Researcher: The target is the endoribonuclease YbeY from Bacillota: MATNNKVEISIEQKEVKIEPGIKLLMRRTCHAVLLGEEFKDKCEIGIRIVNDEIIQELNRVHRNIDEPTDVLSFPIGENGVYEKNPSTGAVILGDIVINAQRVVEQAEKYRHSVQREFAYLTAHSMLHLLGYDHVNGGLEEVRMREKEEAVLTQLGLAKGTNYYMED

The starting nanobody, numbered sequentially along its chain, is: QVQLQESGGGLVQPGGSLRLSCAASGSSFIVAFFGWYRQDPGKGRELVALITLTGLTVYAGSVKGRFTISRDNAKNTVYLEMSSLKPEDTAVYYCNAKVVLGGEKAQDFWGQGTQVTVSS

Folding the sequences together gives this model.
Amino acid sequence: MATNNKVEISIEQKEVKIEPGIKLLMRRTCHAVLLGEEFKDKCEIGIRIVNDEIIQELNRVHRNIDEPTDVLSFPIGENGVYEKNPSTGAVILGDIVINAQRVVEQAEKYRHSVQREFAYLTAHSMLHLLGYDHVNGGLEEVRMREKEEAVLTQLGLAKGTNYYMED
Amino acid sequence: QVQLQESGGGLVQPGGSLRLSCAASGSSFIVAFFGWYRQDPGKGRELVALITLTGLTVYAGSVKGRFTISRDNAKNTVYLEMSSLKPEDTAVYYCNAKVVLGGEKAQDFWGQGTQVTVSS
Repeated sequence: MATNNKVEISIEQKEVKIEPGIKLLMRRTCHAVLLGEEFKDKCEIGIRIVNDEIIQELNRVHRNIDEPTDVLSFPIGENGVYEKNPSTGAVILGDIVINAQRVVEQAEKYRHSVQREFAYLTAHSMLHLLGYDHVNGGLEEVRMREKEEAVLTQLGLAKGTNYYMED
Repeated sequence: QVQLQESGGGLVQPGGSLRLSCAASGSSFIVAFFGWYRQDPGKGRELVALITLTGLTVYAGSVKGRFTISRDNAKNTVYLEMSSLKPEDTAVYYCNAKVVLGGEKAQDFWGQGTQVTVSS
């Protein structure tokens, strides 16, 4: 079922060991979000897995907030209009930057696996790349959380479910 | 404000090579995406190559395998290495940057354009 989606994932930090299967899980998460949104085009997405220091600098410049955060999204498109790779026709959605240190902290805080937390942040960010926004709160935020949990359930990562490192 | 300074265009024979550069300058900004676009007289502007913050690259089919885009994040500079140039590559080449400033919405910035002419 996998489309010709291209998810480029780079690990740019050493503070957290990224266990085998995390990248595959993140790619599956991107795919699941796209399927759930009935997005028909082939997509290209970049993901950087970084640390507190790197994401803090990005957050300071991008949001004028000099603090680490768990994730930042950099969509190319706006209002459903995307740039396309002219050689493949693929939609270039944008970039996701995930803070591995915050993943570990949040997994412990919320009593979820590290796997679930990576998948959650990936799904959350994918929805942002697709144009969802929770700035106004309320119903849109609830819809995003429902979509995120539906994706996690599809991946076998529903709340309260233990994930095994090897599938 | 962010300013884009292009360089490296010129006249070259078919089969030749050129290297375009575009430096982004200003205070406190991140360039999320750099792109090179080109425009023939009387036609619309087309994407030639694009590179994201994470290094994902995109090329027009007509230049794939001949052009290489790269970026130096420390210098906020994007490069386009053009090889095996053909007369149909003749165009004005524009640098584009999608820039995030101080927590604001991302904005597009464009260079002034640099002429590339491939002629016998």

Modeller: All structures and binding effects here are computed predictions, not laboratory measurements.

Researcher: What does I30L/V100T do to the nanobody?

Modeller: It is predicted to improve binding and becomes the running best. In CDR1, I30 rests against target L58 and V61, whereas L30 meets V61 and H62 on a target helix. In CDR3, V100 lies against that histidine, but the more polar T100 only grazes it. Neither substitution can be credited alone.

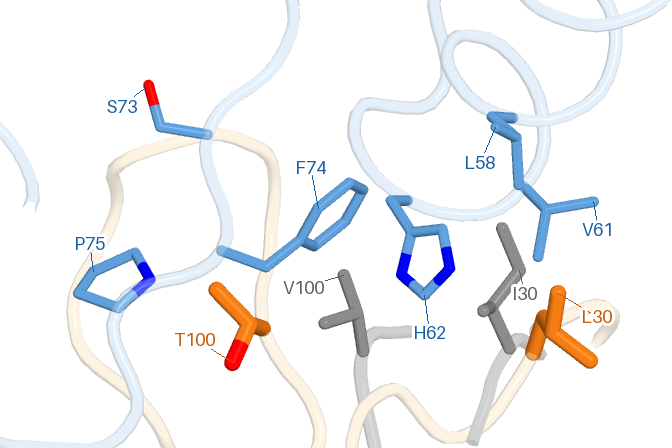
I30L/V100T near target L58, V61, H62 and F74, with old side chains gray, new ones orange and target residues blue. These views use one predicted model apiece and draw its polar contacts as dashes; only those that persist from model to model count as bonds in the text.

Researcher: And adding L53I/L56F in CDR2?

Modeller: This mutant ranks higher, so both are kept. Binder I53 retains leucine's contact with target F74 and its backbone hydrogen bond to D95, while also reaching L58 and H62. Binder F56 keeps target E8 but gives up E44. Elsewhere, binder F29 settles against target H62 and N64, and L30 forms a backbone bond with target V61. A closer fit along the helix may explain the gain.

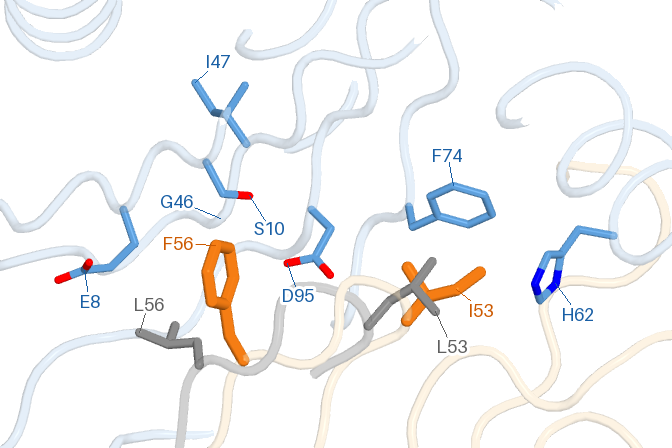
L53I/L56F with target E8, H62, F74 and D95.

Researcher: How about I53Y/Y59Q?

Modeller: Predicted affinity is far lower than for the running best. Binder Y53 touches target L58 and V61 but loses H62, F74 and D95, perhaps because its ring is too bulky. Also in CDR2, Q59 lacks the backbone hydrogen bond that Y59 makes to target S87. Either loss could matter.

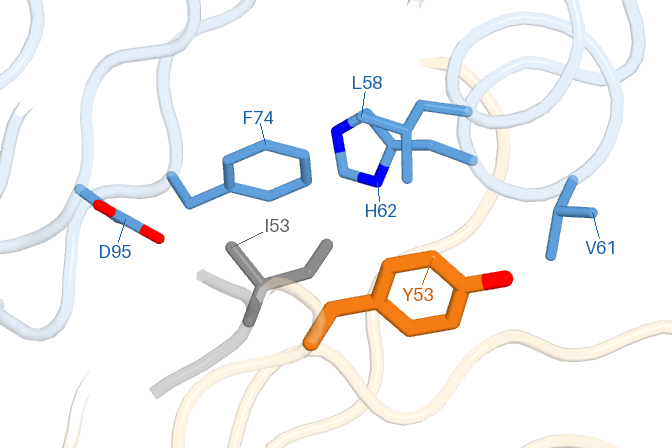
I53Y with target L58, V61, F74 and D95.

Researcher: What happens with I53A/T54E?

Modeller: It ranks far lower, and its placement is too uncertain to describe new contacts. In the running best, I53 and T54 both hydrogen-bond to D95 on a target strand. Alanine removes hydrophobic surface, and glutamate might repel that aspartate.

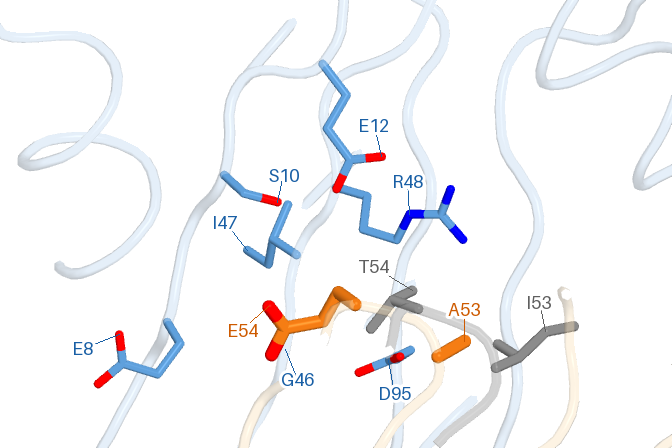
I53A/T54E with target G46, R48 and D95.

Researcher: What about reverting position 30 alone, with L30I?

Modeller: That underperforms in silico, so leucine stays. Isoleucine still touches target V61 and H62 but loses the backbone hydrogen bonds to them, and binder F29 leaves target H62 and N64. Branching close to the backbone may suit this loop less well.

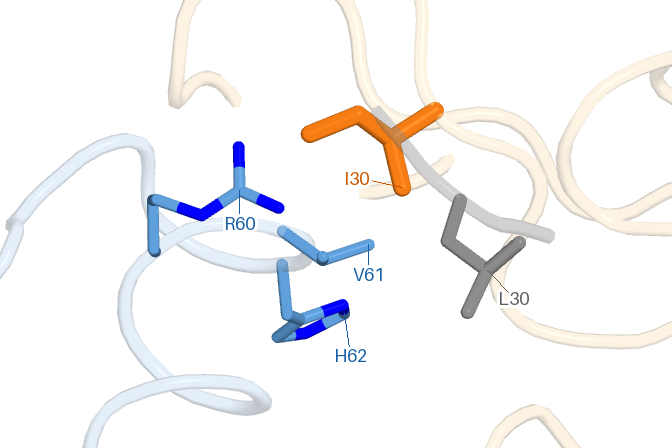
L30I beside target R60, V61 and H62.

Researcher: How does G55D fare?

Modeller: It is predicted to improve binding greatly and joins the running best. Neither glycine nor aspartate at this CDR2 position makes a consistent target contact, so direct interactions don't explain it. Over in CDR3, T100 gains contact with target F74, and both T100 and G102 now hydrogen-bond to the backbone of target H62. The effect may be indirect, through loop shape.

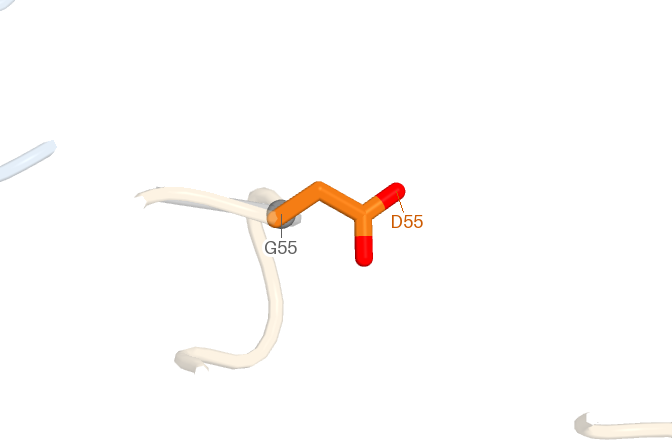
G55D, with no target residue close enough to be drawn.

Researcher: What does V31Y/T100S do?

Modeller: It ranks lower and is dropped. Where binder V31 only skims target H62, Y31 lies along E57, L58, V61 and H62, hydrogen-bonding to E57. However, its CDR1 neighbours F29 and L30 lose contacts, and S100, lacking threonine's methyl group, loses target F74. The tyrosine's gains may not offset those losses.

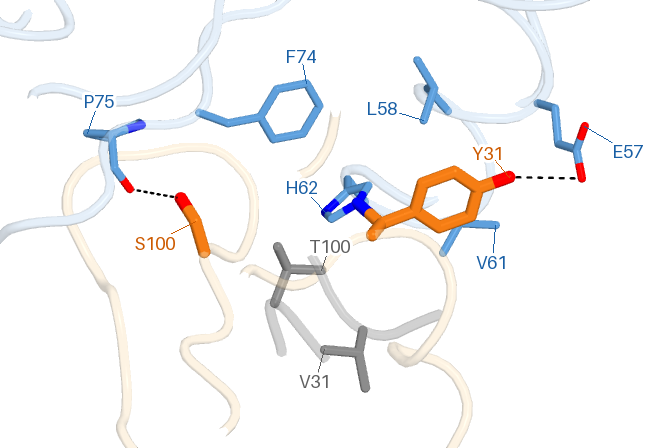
V31Y/T100S near target E57, V61, H62 and F74, with the old binder laid onto the new pose.

Researcher: And F29T/L50F?

Modeller: The pair is predicted to be very harmful. The smaller binder T29 keeps target H62 but loses N64, while CDR2 position 50 touches target I76 with either side chain. Binder E104 gains a hydrogen bond to target H128, but T100 and G102 lose theirs to target H62. The two substitutions' effects can't be separated.

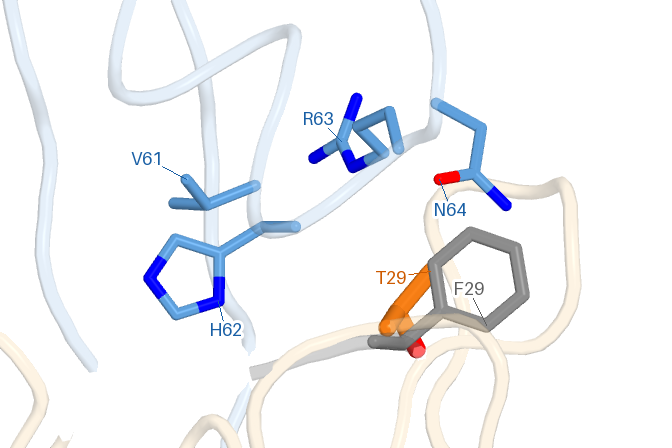
F29T beside target H62, R63 and N64.

Researcher: What comes of G102Y in CDR3?

Modeller: Predicted affinity is much lower. The glycine's backbone bond to target H62 disappears, and tyrosine merely brushes target R63 and V135. Binder T100 also lets go of target H62 and F74. Glycine probably permits a loop shape that tyrosine disfavors.

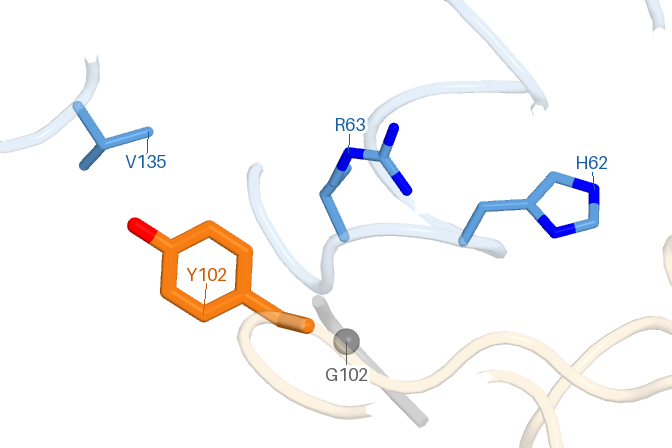
G102Y with target H62, R63 and V135.

Researcher: How does T54K/K98Q compare?

Modeller: It underperforms the running best by a wide margin in silico, with no reliable bound arrangement. Lysine removes the binder T54 hydroxyl that bonds to target D95, and may repel target R48. Glutamine removes the CDR3 charge that pairs with target E83. Both long, charged replacements at 54 appear in much weaker predictions, but neither comes alone.

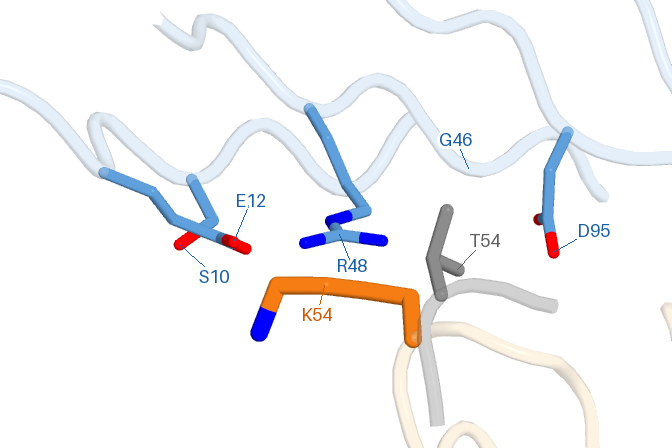
T54K with target G46, R48 and D95.

Researcher: What about K105F?

Modeller: It is predicted to be harmless but no help, so lysine stays. Binder K105 has only a glancing contact with target E78, whereas phenylalanine lies against target P75 and D133. Extra contact from this part of CDR3 seems to add little.

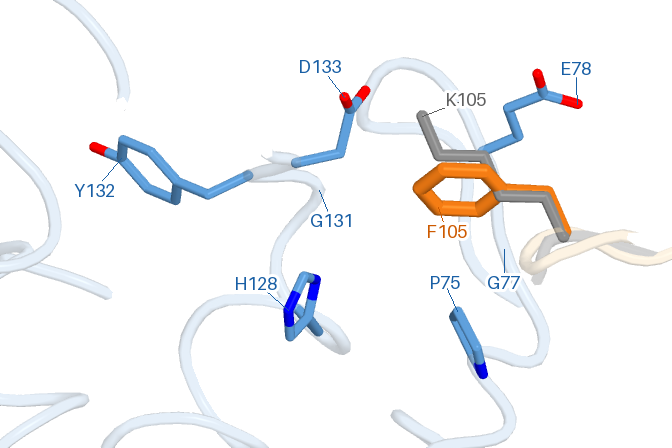
K105F near target P75, E78 and D133.

Researcher: And F33Y/K105I?

Modeller: This is predicted to impair binding severely. In CDR1, F33 nestles among target F74, P75, I76 and G94. Y33 adds hydrogen bonds to target F74 and D95, but binder T52, I53 and T54 each lose one to D95, as though the new hydroxyl competes with CDR2. Binder I105, like lysine, hardly meets target E78. Since K105F is tolerated, F33Y is the likelier cause, though it isn't isolated.

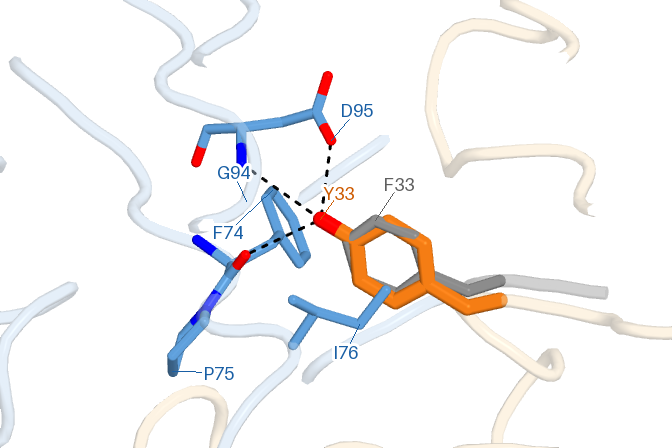
F33Y among target F74, P75, I76, G94 and D95.

Researcher: What does S28D do in CDR1?

Modeller: It ranks about the same and isn't kept. Serine has no lasting target contact, and aspartate just grazes target V61. Binder F29 loses its contacts and L30 its backbone bond to target V61, while L30 and V31 find other contacts nearby. CDR1 can apparently trade one arrangement for another.

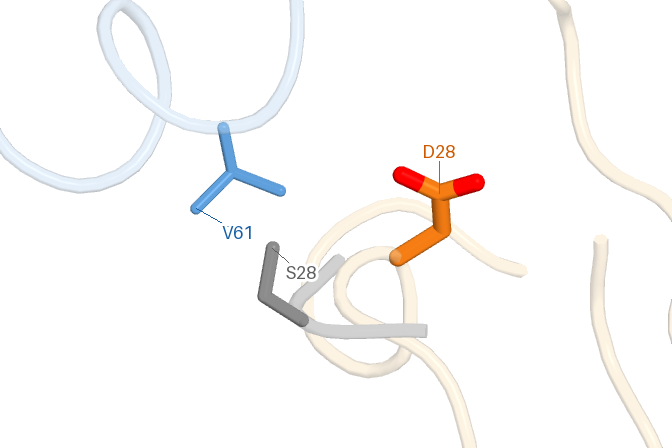
S28D near target V61, with the old binder laid onto the new pose.

Researcher: How about L30F?

Modeller: That mutant ranks far lower. The ring touches target V61 and F74, but leucine's contact with H62 and its backbone bonds vanish. Binder F29 and I53 also lose target H62, suggesting that the larger side chain unsettles the fit around the helix.

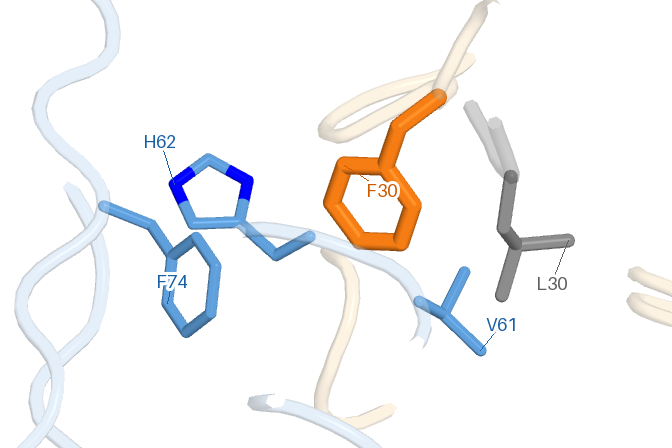
L30F with target V61, H62 and F74.

Researcher: What happens with T52R/I53V?

Modeller: It outperforms the running best in silico and replaces it. Binder T52 hydrogen-bonds to target D95, whereas R52 forms salt bridges with target E44 and D95 and bonds to the G94 backbone. The smaller V53 gives up target L58 and H62 but keeps F74 and the backbone bond to D95. Binder E104 also gains target P75 and H128. Charge pairing plausibly drives the gain, although arginine never appears without the valine.

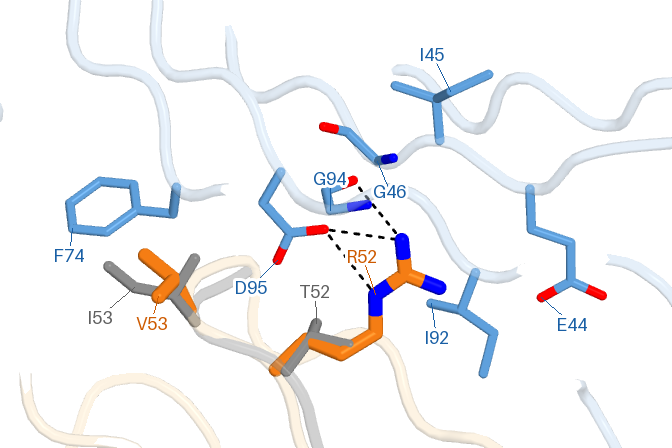
T52R/I53V with target E44, F74, G94 and D95.

Researcher: And L50W/G103A?

Modeller: Predicted affinity is far lower. Binder W50 keeps leucine's contacts with target I76 and I92 and adds E83. In CDR3, A103 loses glycine's backbone bond to target R63, and K105 loses a salt bridge to target D133. Crowding by tryptophan or a stiffer loop could be responsible.

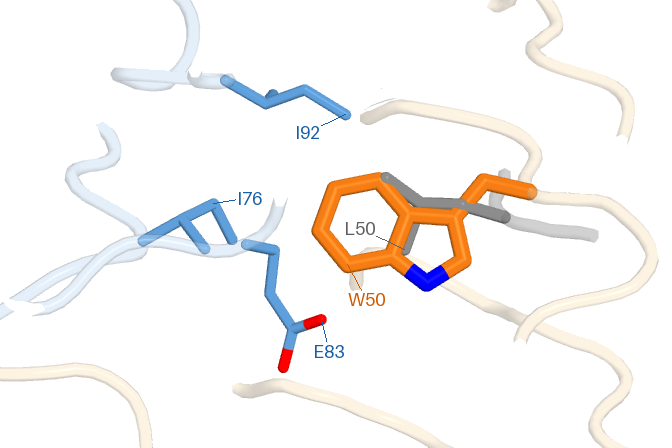
L50W beside target I76, E83 and I92.

Researcher: Which design is best overall?

Modeller: The one carrying I30L/T52R/L53V/G55D/L56F/V100T, which ranks far higher than the start and has a confidently predicted interface.

Its sequence is: QVQLQESGGGLVQPGGSLRLSCAASGSSFLVAFFGWYRQDPGKGRELVALIRVTDFTVYAGSVKGRFTISRDNAKNTVYLEMSSLKPEDTAVYYCNAKVTLGGEKAQDFWGQGTQVTVSS

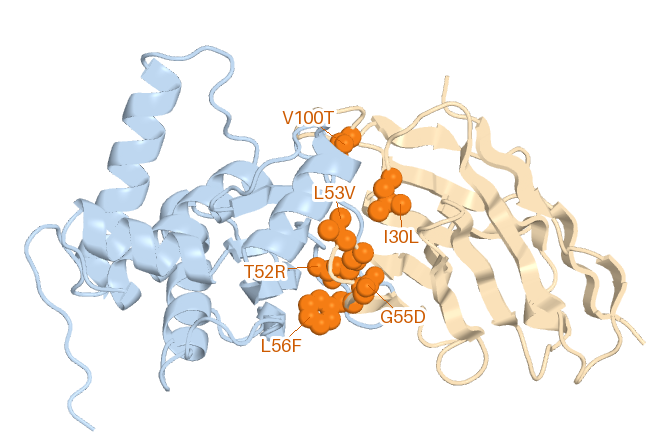
The whole final complex, with the target pale blue, the binder pale orange and side chains that differ from the start as orange spheres.

Researcher: So what does this target want from a binder?

Modeller: The predictions favor a CDR2 built around target D95: arginine at 52 to pair with it and E44, a compact aliphatic residue at 53, and threonine at 54 for hydrogen bonding. Aspartate at 55 is strongly favored over glycine despite lacking steady target contact. Hydrophobic binder F33 and L50 cover target F74, I76 and I92, while F56 rests against target E8.

Along the target helix at V61 to R63, they favor leucine at binder position 30 over isoleucine or phenylalanine, with F29, T100 and the glycines at 102 and 103 completing the fit. They disfavor tyrosine at 102 and, less certainly because those substitutions come in pairs, tyrosine at 33, aromatics at 50 or 53, and long charged residues at 54. Avoid adding side-chain contacts at the expense of the backbone hydrogen bonds to target H62 and D95.